# Shaping a minibinder against an Asgard glycosyltransferase

The target is a glycosyltransferase from the Asgard group, possibly a single domain of it. Its binding site is largely helical, with aromatic and aliphatic side chains interspersed with basic ones.

Target sequence: MNQTSGNYSDLTIIIPTLNEEKTISLLLSKIEVSIPYCNVIVSDDGSNDNTKKLVEGFEGKNSICFLDRKHERIHGLTISVLDAIMECSTSFFLVMDGDLQHPTESIPQFYEELKQGYDLVAGNRVQVIGKWPLHRKFMSYVARFLGNLSLFIRRKNSVKDIMTGLFASRSDIWKHTIEKKKTDFIQEGYKVLFDFLKLYKEKLKVSHVNYVFGTRNFGESKINNKVIWMFFKSLF

Starting 73-residue minibinder: QDEEEREEMKEIVAFVVKYLVEVLGLTPDEAKQVKRLMRKIEDKFKDEDNEEEVEKEFDELEELLERIVRRKR

A model of the two together, with the target as the first chain:
């Protein structure tokens, strides 16, 4: 019985980070267990803790690059991901958060879908371990609904969860879009996938991978009218 | 605590309705319909384990808004 080769050399895992010293080493280890011999880019937006030291000192089977964005002019989750995609030399990439909330054991499923010819594989959060405040859960449903409505109005491709931070895609279509339309992304924002879908003009073969989101305690909600308004404006 | 969360959900509903009126150019009757559906979703959402019902109500709202978008094109 042969193991699946575990040849993931055409996949790059992109991890945007900011002050993830408590989680990054364990995350890199978990990725190596699930996806040995792949490429990893940690796109760091100017950590002032031990994140850089831990990444650069990590030893393992995966090729790990620390992309240091500390001195860049623009900071944000979206631009951190975009810059990492432009540094990607593999046919495929996957984006995931650096805080251990995304299950690394789901990564092979994303890769298998890409190898089957899907252009974009979006994570679909089907459960969050623990209890969410009611208004936070409600806002999540509303955000997904409005995002898909926005894409429908624009006659664009859609996904089940446009807010997902866990997705995989072909590098070439993203690189081309970034080269042509980088300033049309909300670079200081966080809705990377939604921005791409809004800008991309061709039909995509889209698939989904369901996953369970890790536990996080939410503090009190301080949602005010300005925050709500800015959030909805960013969707349209 | 529960009342604070309810008030925040009401504020979200109010902003969504106002925003849809502005973006889609809803008539007063359409705005009433959207508001009614959004409040129905809010009520179903407060109940435990109503995921299927909440999704059904969002589908109904989506169908309404899609018809409005198509009519205005």
């Amino acid at each position: 019985m042969n193991q699946t080769s575990g040849n993931y050399s055409d996949l790059t895992i992109i991890i945007p980070t900011l002050n993830e010293e408590k989680t990054i080493s364990l995350l890199l280890s978990k990725i190596e267990v699930s996806i040995p011999y792949c490429n990893v880019i940690v796109s760091d937006d100017g950590s002032n803790d031990n994140t850089k030291k831990l990444v650069e000192g990590f030893e393992g089977k995966n090729s790990i690059c620390f992309l240091d964005r500390k001195h860049e002019r623009i900071h944000g989750l979206t631009i951190s991901v975009l810059d990492a995609i432009m540094e990607c030399s593999t046919s495929f990439f996957l984006v995931m958060d650096g805080d251990l909330q995304h299950p690394t054991e789901s990564i092979p499923q994303f890769y298998e879908e890409l190898k089957q010819g899907y252009d974009l594989v979006a994570g679909n959060r089907v459960q969050v371990i623990g209890k969410w405040p009611l208004h936070r859960k409600f806002m999540s449903y509303v955000a997904r609904f409005l995002g898909n409505l926005s894409l429908f109005i624009r006659r664009k491709n859609s996904v089940k969860d446009i807010m997902t931070g866990l997705f995989a895609s072909r590098s070439d279509i993203w690189k081309h879009t970034i080269e042509k339309k980088k300033t049309d992304f909300i670079q200081e924002g966080y809705k990377v996938l939604f921005d791409f879908l809004k800008l991309y003009k061709e039909k995509l073969k889209v698939s989904h991978v369901n996953y369970v989101f890790g536990t996080r305690n939410f503090g009190e909600s301080k949602i005010n009218n300005k925050v709500i308004w800015m959030f909805f404006k960013s969707l349209f | 605590q529960d009342e604070e969360e309810r008030e925040e959900m009401k504020e979200i509903v109010a902003f969504v309705v106002k925003y849809l009126v502005e973006v889609l150019g809803l008539t007063p009757d359409e705005a009433k319909q959207v508001k009614r559906l959004m409040r129905k979703i809010e009520d179903k959402f407060k109940d435990e384990d109503n995921e299927e019902e909440v999704e059904k109500e969002f589908d109904e709202l989506e169908e309404l808004l899609e018809r409005i978008v198509r009519r205005k094109r």

Binder helix 1 initially lies against target Phe138, Leu146 and Phe232, while helix 3 follows target Tyr141, Phe145 and Phe152. All structures and binding changes described here are computed predictions, not observations.

## 1. I41M and E51L

Together, I41M and E51L greatly weaken predicted affinity relative to the starting design. Binder Ile41 (helix 2) and Glu51 (helix 3) only graze target Phe138 and Tyr141, respectively. The variant has no reliable pose, which such light contacts do not explain, and is discarded.

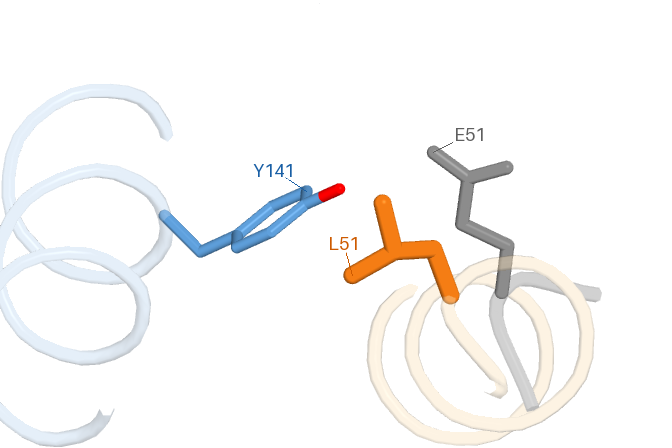
E51L beside target Tyr141, with the old side chain gray, the new one orange and the target blue. Here and below, any dashes link polar atoms that lie close in one sampled model; the text follows the consensus of the predictions, so the two can differ.

## 2. E11H and V16T

The computed verdict on E11H and V16T is neutral. In binder helix 1, His11 reaches target Trp229, where glutamate had no steady partner. Thr16 retains valine's contact with target Leu146, plausibly because their shapes are similar. Neither swap is kept.

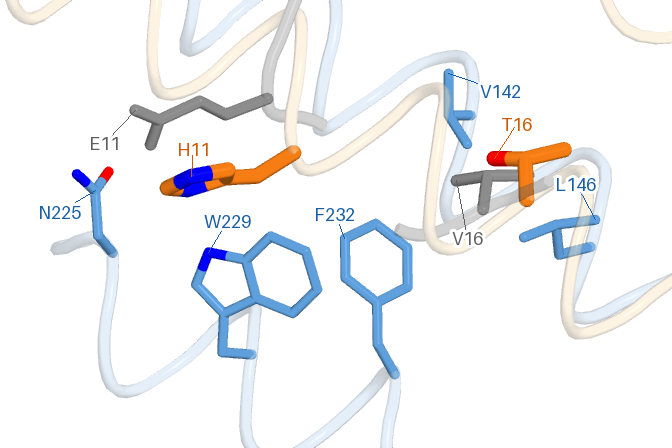
V16T and E11H near target Leu146, Trp229 and Phe232.

## 3. F58I

Against the best design so far, F58I is predicted to be far worse. Binder Phe58, in helix 3, rests against target Tyr141, Val142 and Phe145. Isoleucine probably cannot span this aromatic patch, and no dependable pose emerges. Phenylalanine stays.

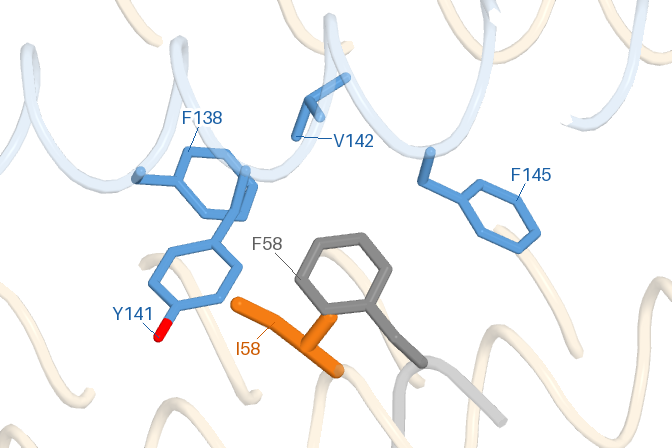
F58I among target Tyr141, Val142 and Phe145.

## 4. E11T and F45K

E11T with F45K pushes predicted binding sharply downward. Binder Glu11 lacks a steady contact, but loop residue Phe45 nestles among target Leu134, Lys137, Phe138 and Tyr141. Replacing that ring with a positive charge near a lysine may explain why the variant cannot be placed confidently, although the swap is not isolated. Both are dropped.

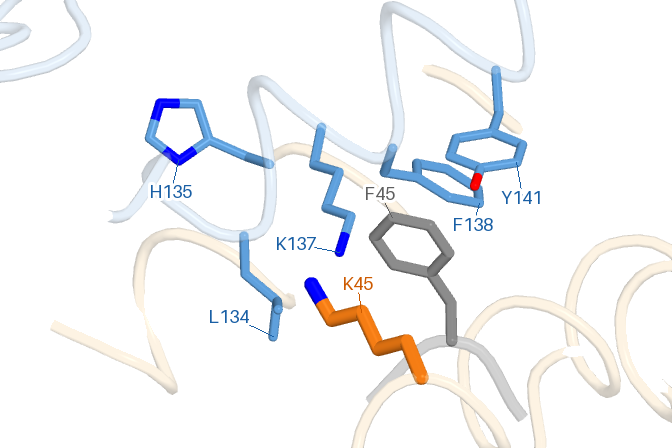
F45K laid onto the earlier pose, near target Leu134, Lys137, Phe138 and Tyr141.

## 5. L65V

L65V improves predicted affinity. In binder helix 3, leucine touches target Phe145 and Leu149, whereas valine keeps only Leu149. Elsewhere, binder Glu8 gains a hydrogen bond to target Trp229, and binder Phe15 meets target Leu146. The shorter side chain may let the helices settle differently. This variant becomes the best design so far.

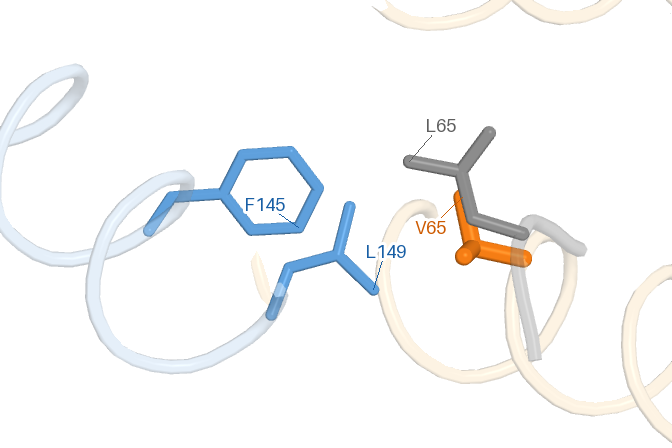
L65V beside target Phe145 and Leu149.

## 6. V16N

For V16N, the modelled effect on binding is strongly unfavorable. Binder Val16 contacts target Leu146, and with asparagine no credible pose is found. Burying a polar amide against this hydrocarbon is probably costly, and asparagine lacks the valine-like shape of threonine. Valine is retained.

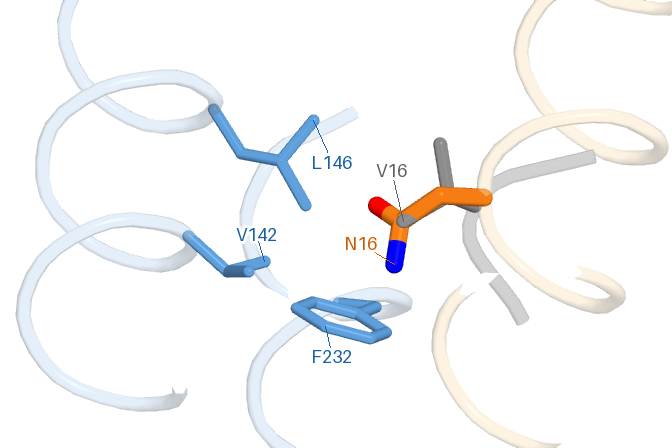
V16N near target Val142, Leu146 and Phe232.

## 7. Y19V and E62I

Compared with the best design so far, Y19V with E62I is predicted to be worse. Binder Tyr19, in helix 1, spans target Leu146, Leu235 and Phe236, while valine reaches only Phe236. In helix 3, Ile62 preserves glutamate's contact with target Phe145. Lost reach at position 19 is a plausible cause, and the pair is set aside.

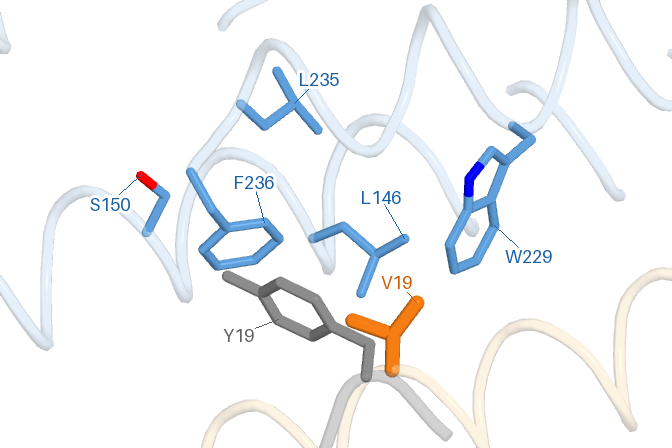
Y19V near target Leu146, Leu235 and Phe236.

## 8. V54I

V54I moves predicted binding essentially nowhere. Either side chain at this helix 3 position leans on target Tyr141, so the extra carbon apparently adds little. The swap is not adopted here.

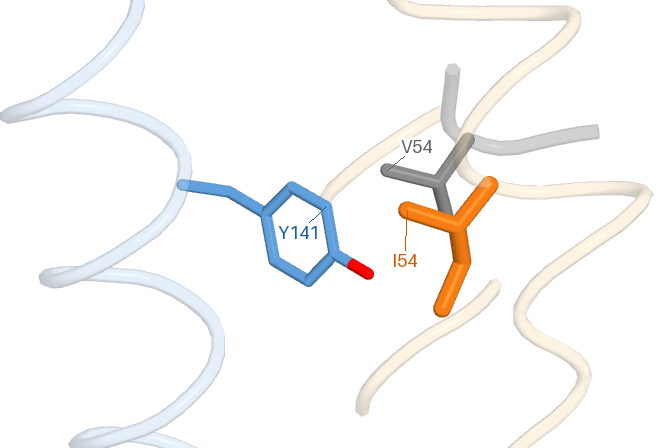
V54I beside target Tyr141.

## 9. V23I and V65L

V23I and the reversion V65L leave predicted affinity about as it is. In binder helix 1, Val23 skims target Ile153, whereas Ile23 meets target Phe236. Binder Leu65 regains target Phe145, but binder Glu8 loses its hydrogen bonds to target Asn225 and Trp229. Gains and losses may cancel, and both valines stay.

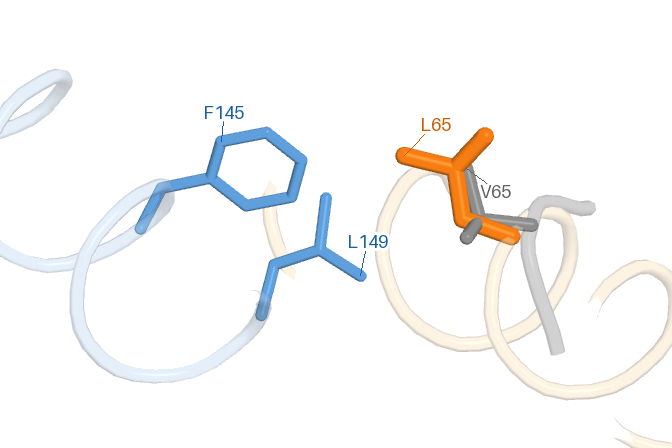
V65L beside target Phe145 and Leu149.

## 10. L20F and E48A

The prediction for L20F with E48A is unfavorable. Binder Leu20, in helix 1, only brushes target Leu149, while phenylalanine presses on both it and target Phe145. In the binder loop, Ala48 grazes target Leu134, where glutamate had no lasting contact. Binder Phe58 loses target Val142, suggesting that the added ring crowds the existing packing, though removing the charge may also matter. Neither swap is retained.

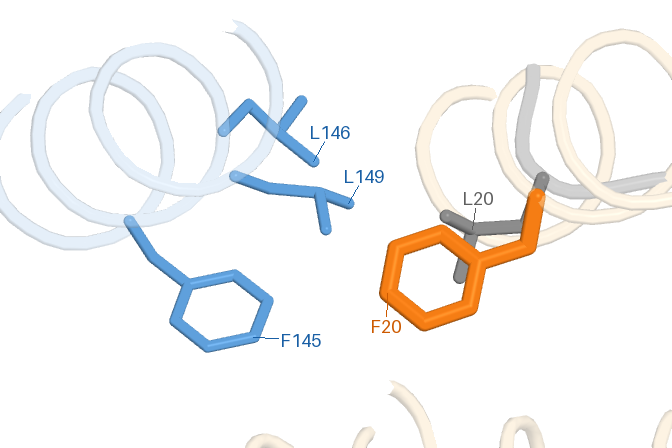
L20F near target Phe145, Leu146 and Leu149.

## 11. V16I and V54N

Relative to the best design so far, V16I with V54N is computed to be far worse. Binder Val16 and Val54 contact target Leu146 and Tyr141, respectively, and their replacement leaves no trustworthy pose. Extra bulk at the former or polarity at the latter could be responsible. Both swaps are rejected.

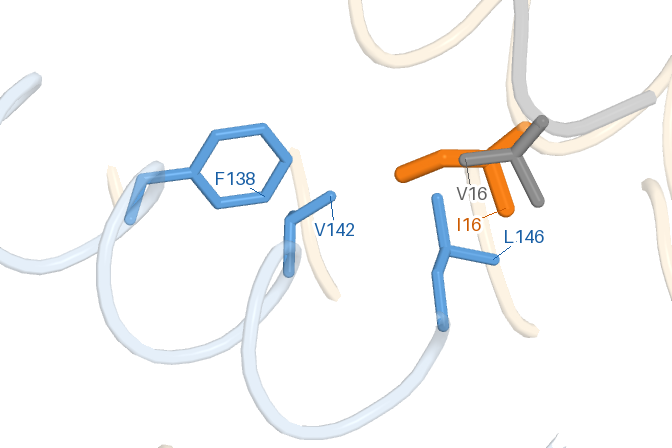
V16I near target Phe138, Val142 and Leu146.

## 12. E55Q

E55Q pushes expected binding in neither direction. Binder Glu55, in helix 3, lies against target Tyr141, which glutamine scarcely reaches. Neither the charge nor this contact seems important, and glutamate remains.

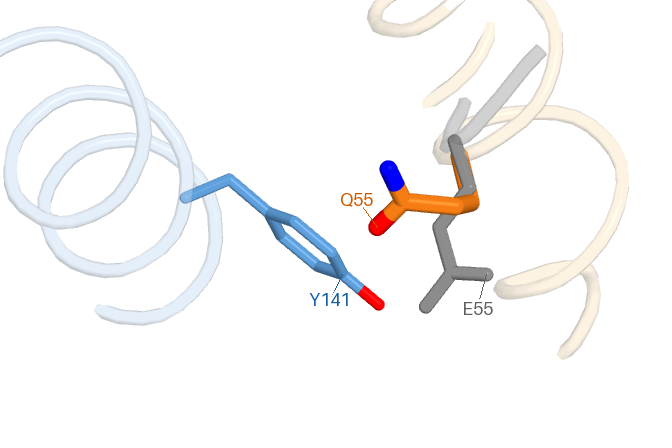
E55Q beside target Tyr141.

## 13. F15Q and E51D

F15Q and E51D together improve predicted affinity. In binder helix 1, Gln15 keeps target Trp229 but gives up phenylalanine's contacts with target Leu146, Phe232 and Phe236. Binder Glu51 only brushes target Lys137 and Tyr141, whereas the shorter aspartate forms a salt bridge with the lysine, hydrogen-bonds to the tyrosine and touches target Val126.

The pose also shifts, and binder Glu5 gains a hydrogen bond to the backbone of target Leu134. These polar interactions may outweigh the lost packing, but neither swap can be credited alone. Both are carried forward.

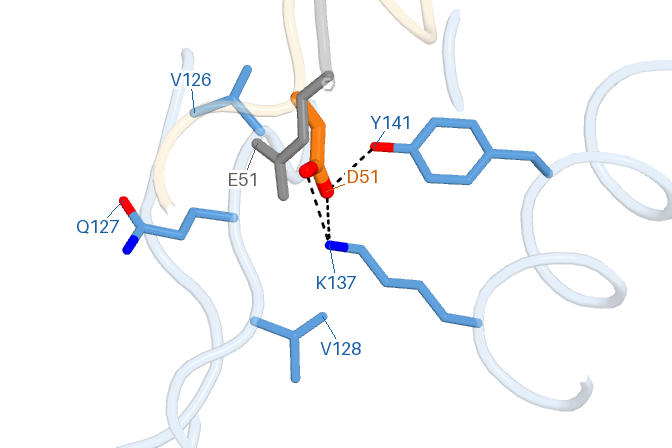
E51D near target Val126, Lys137 and Tyr141, with the old binder laid onto the new pose.

## 14. D47N and N50P

The computed assessment of D47N with N50P is unfavorable. Binder loop residue Asp47 lightly touches target Lys131, Leu134 and Lys137, while asparagine holds no steady contact. Loop position 50 has none before or after. Losing a negative charge near lysines, or stiffening the loop with proline, could account for the decline. The pair is dropped.

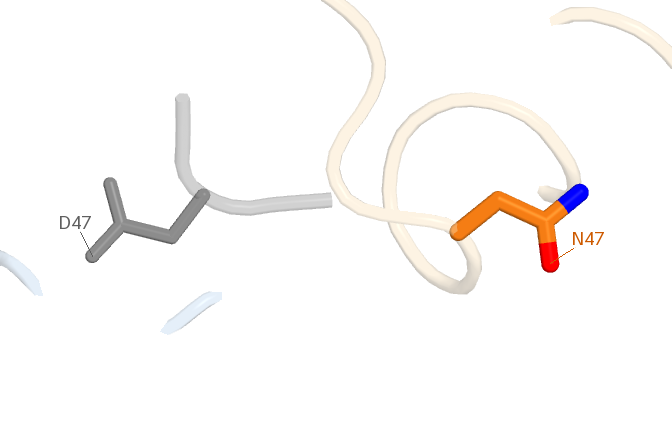
D47N with the old binder laid onto the new pose and no target residue close enough to draw.

## 15. F45I and R70P

Set against the best design so far, F45I with R70P is predicted to be worse. Binder Ile45 retains target Lys137, Phe138 and Tyr141 but loses Leu134. In binder helix 3, Pro70 forfeits arginine's contact with target Phe152 and may distort the helix. Either change could contribute, and neither is kept.

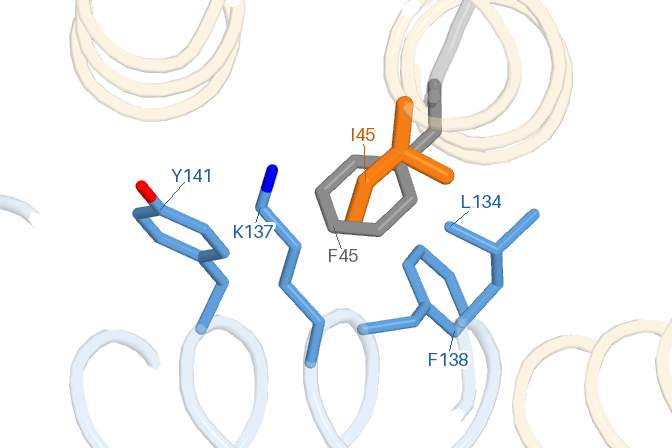
F45I among target Leu134, Lys137, Phe138 and Tyr141.

## 16. Y19L and V54I

Y19L with V54I pushes predicted binding upward. Binder Tyr19 touches target Phe236 and hydrogen-bonds to the backbone of target Phe232. Leucine trades that bond for broader packing across target Leu146, Trp229, Phe232, Lys233 and Phe236. Binder Ile54, like valine, contacts target Tyr141. Because V54I alone is neutral in an earlier background, leucine is the likelier contributor. Both swaps are kept.

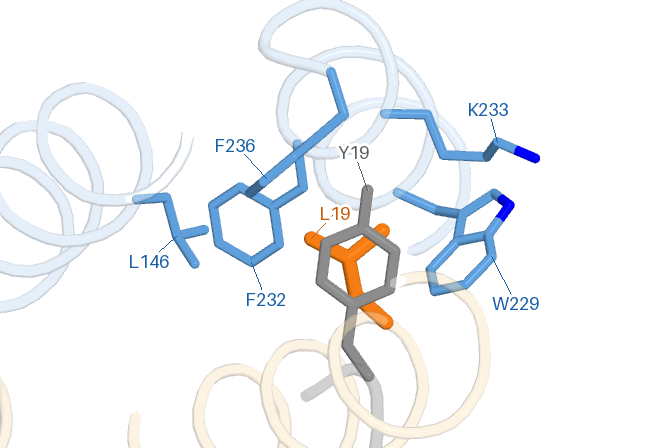
Y19L among target Leu146, Trp229, Phe232, Lys233 and Phe236.

## What the target wants from a binder

The best design overall combines F15Q, Y19L, E51D, V54I and L65V. It has a confidently modelled interface and is predicted to bind far better than the starting design.

Final sequence: QDEEEREEMKEIVAQVVKLLVEVLGLTPDEAKQVKRLMRKIEDKFKDEDNDEEIEKEFDELEELVERIVRRKR

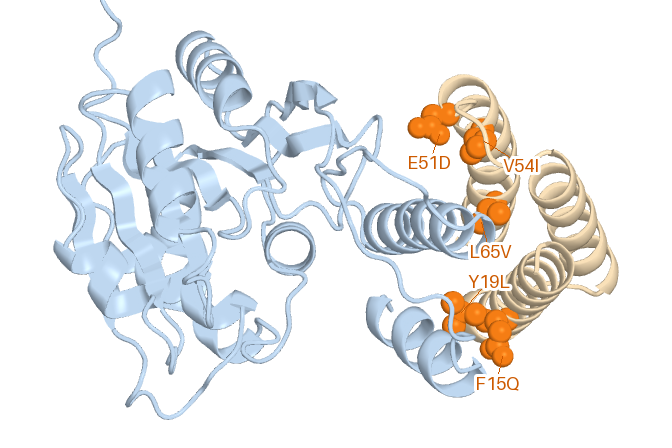
The final complex, with the target pale blue, the binder pale orange and side chains that differ from the start as orange spheres.

The predictions favor a hydrophobic core with phenylalanine at binder positions 45 and 58, covering target Phe138, Tyr141 and Phe145. Around it, they favor well-fitted aliphatic side chains: valine at 16 against target Leu146, valine at 65 against target Leu149, leucine at 19 among the target's aromatic rings, and valine or isoleucine at 54. At the edge, they favor binder Asp51, introduced alongside Gln15, pairing with target Lys137 and Tyr141.

They disfavor asparagine at binder position 16 and isoleucine at 58. Paired swaps also caution, less conclusively, against replacing binder Phe45, shortening position 19 to valine, enlarging position 20, making position 54 polar, or placing proline at 50 or 70.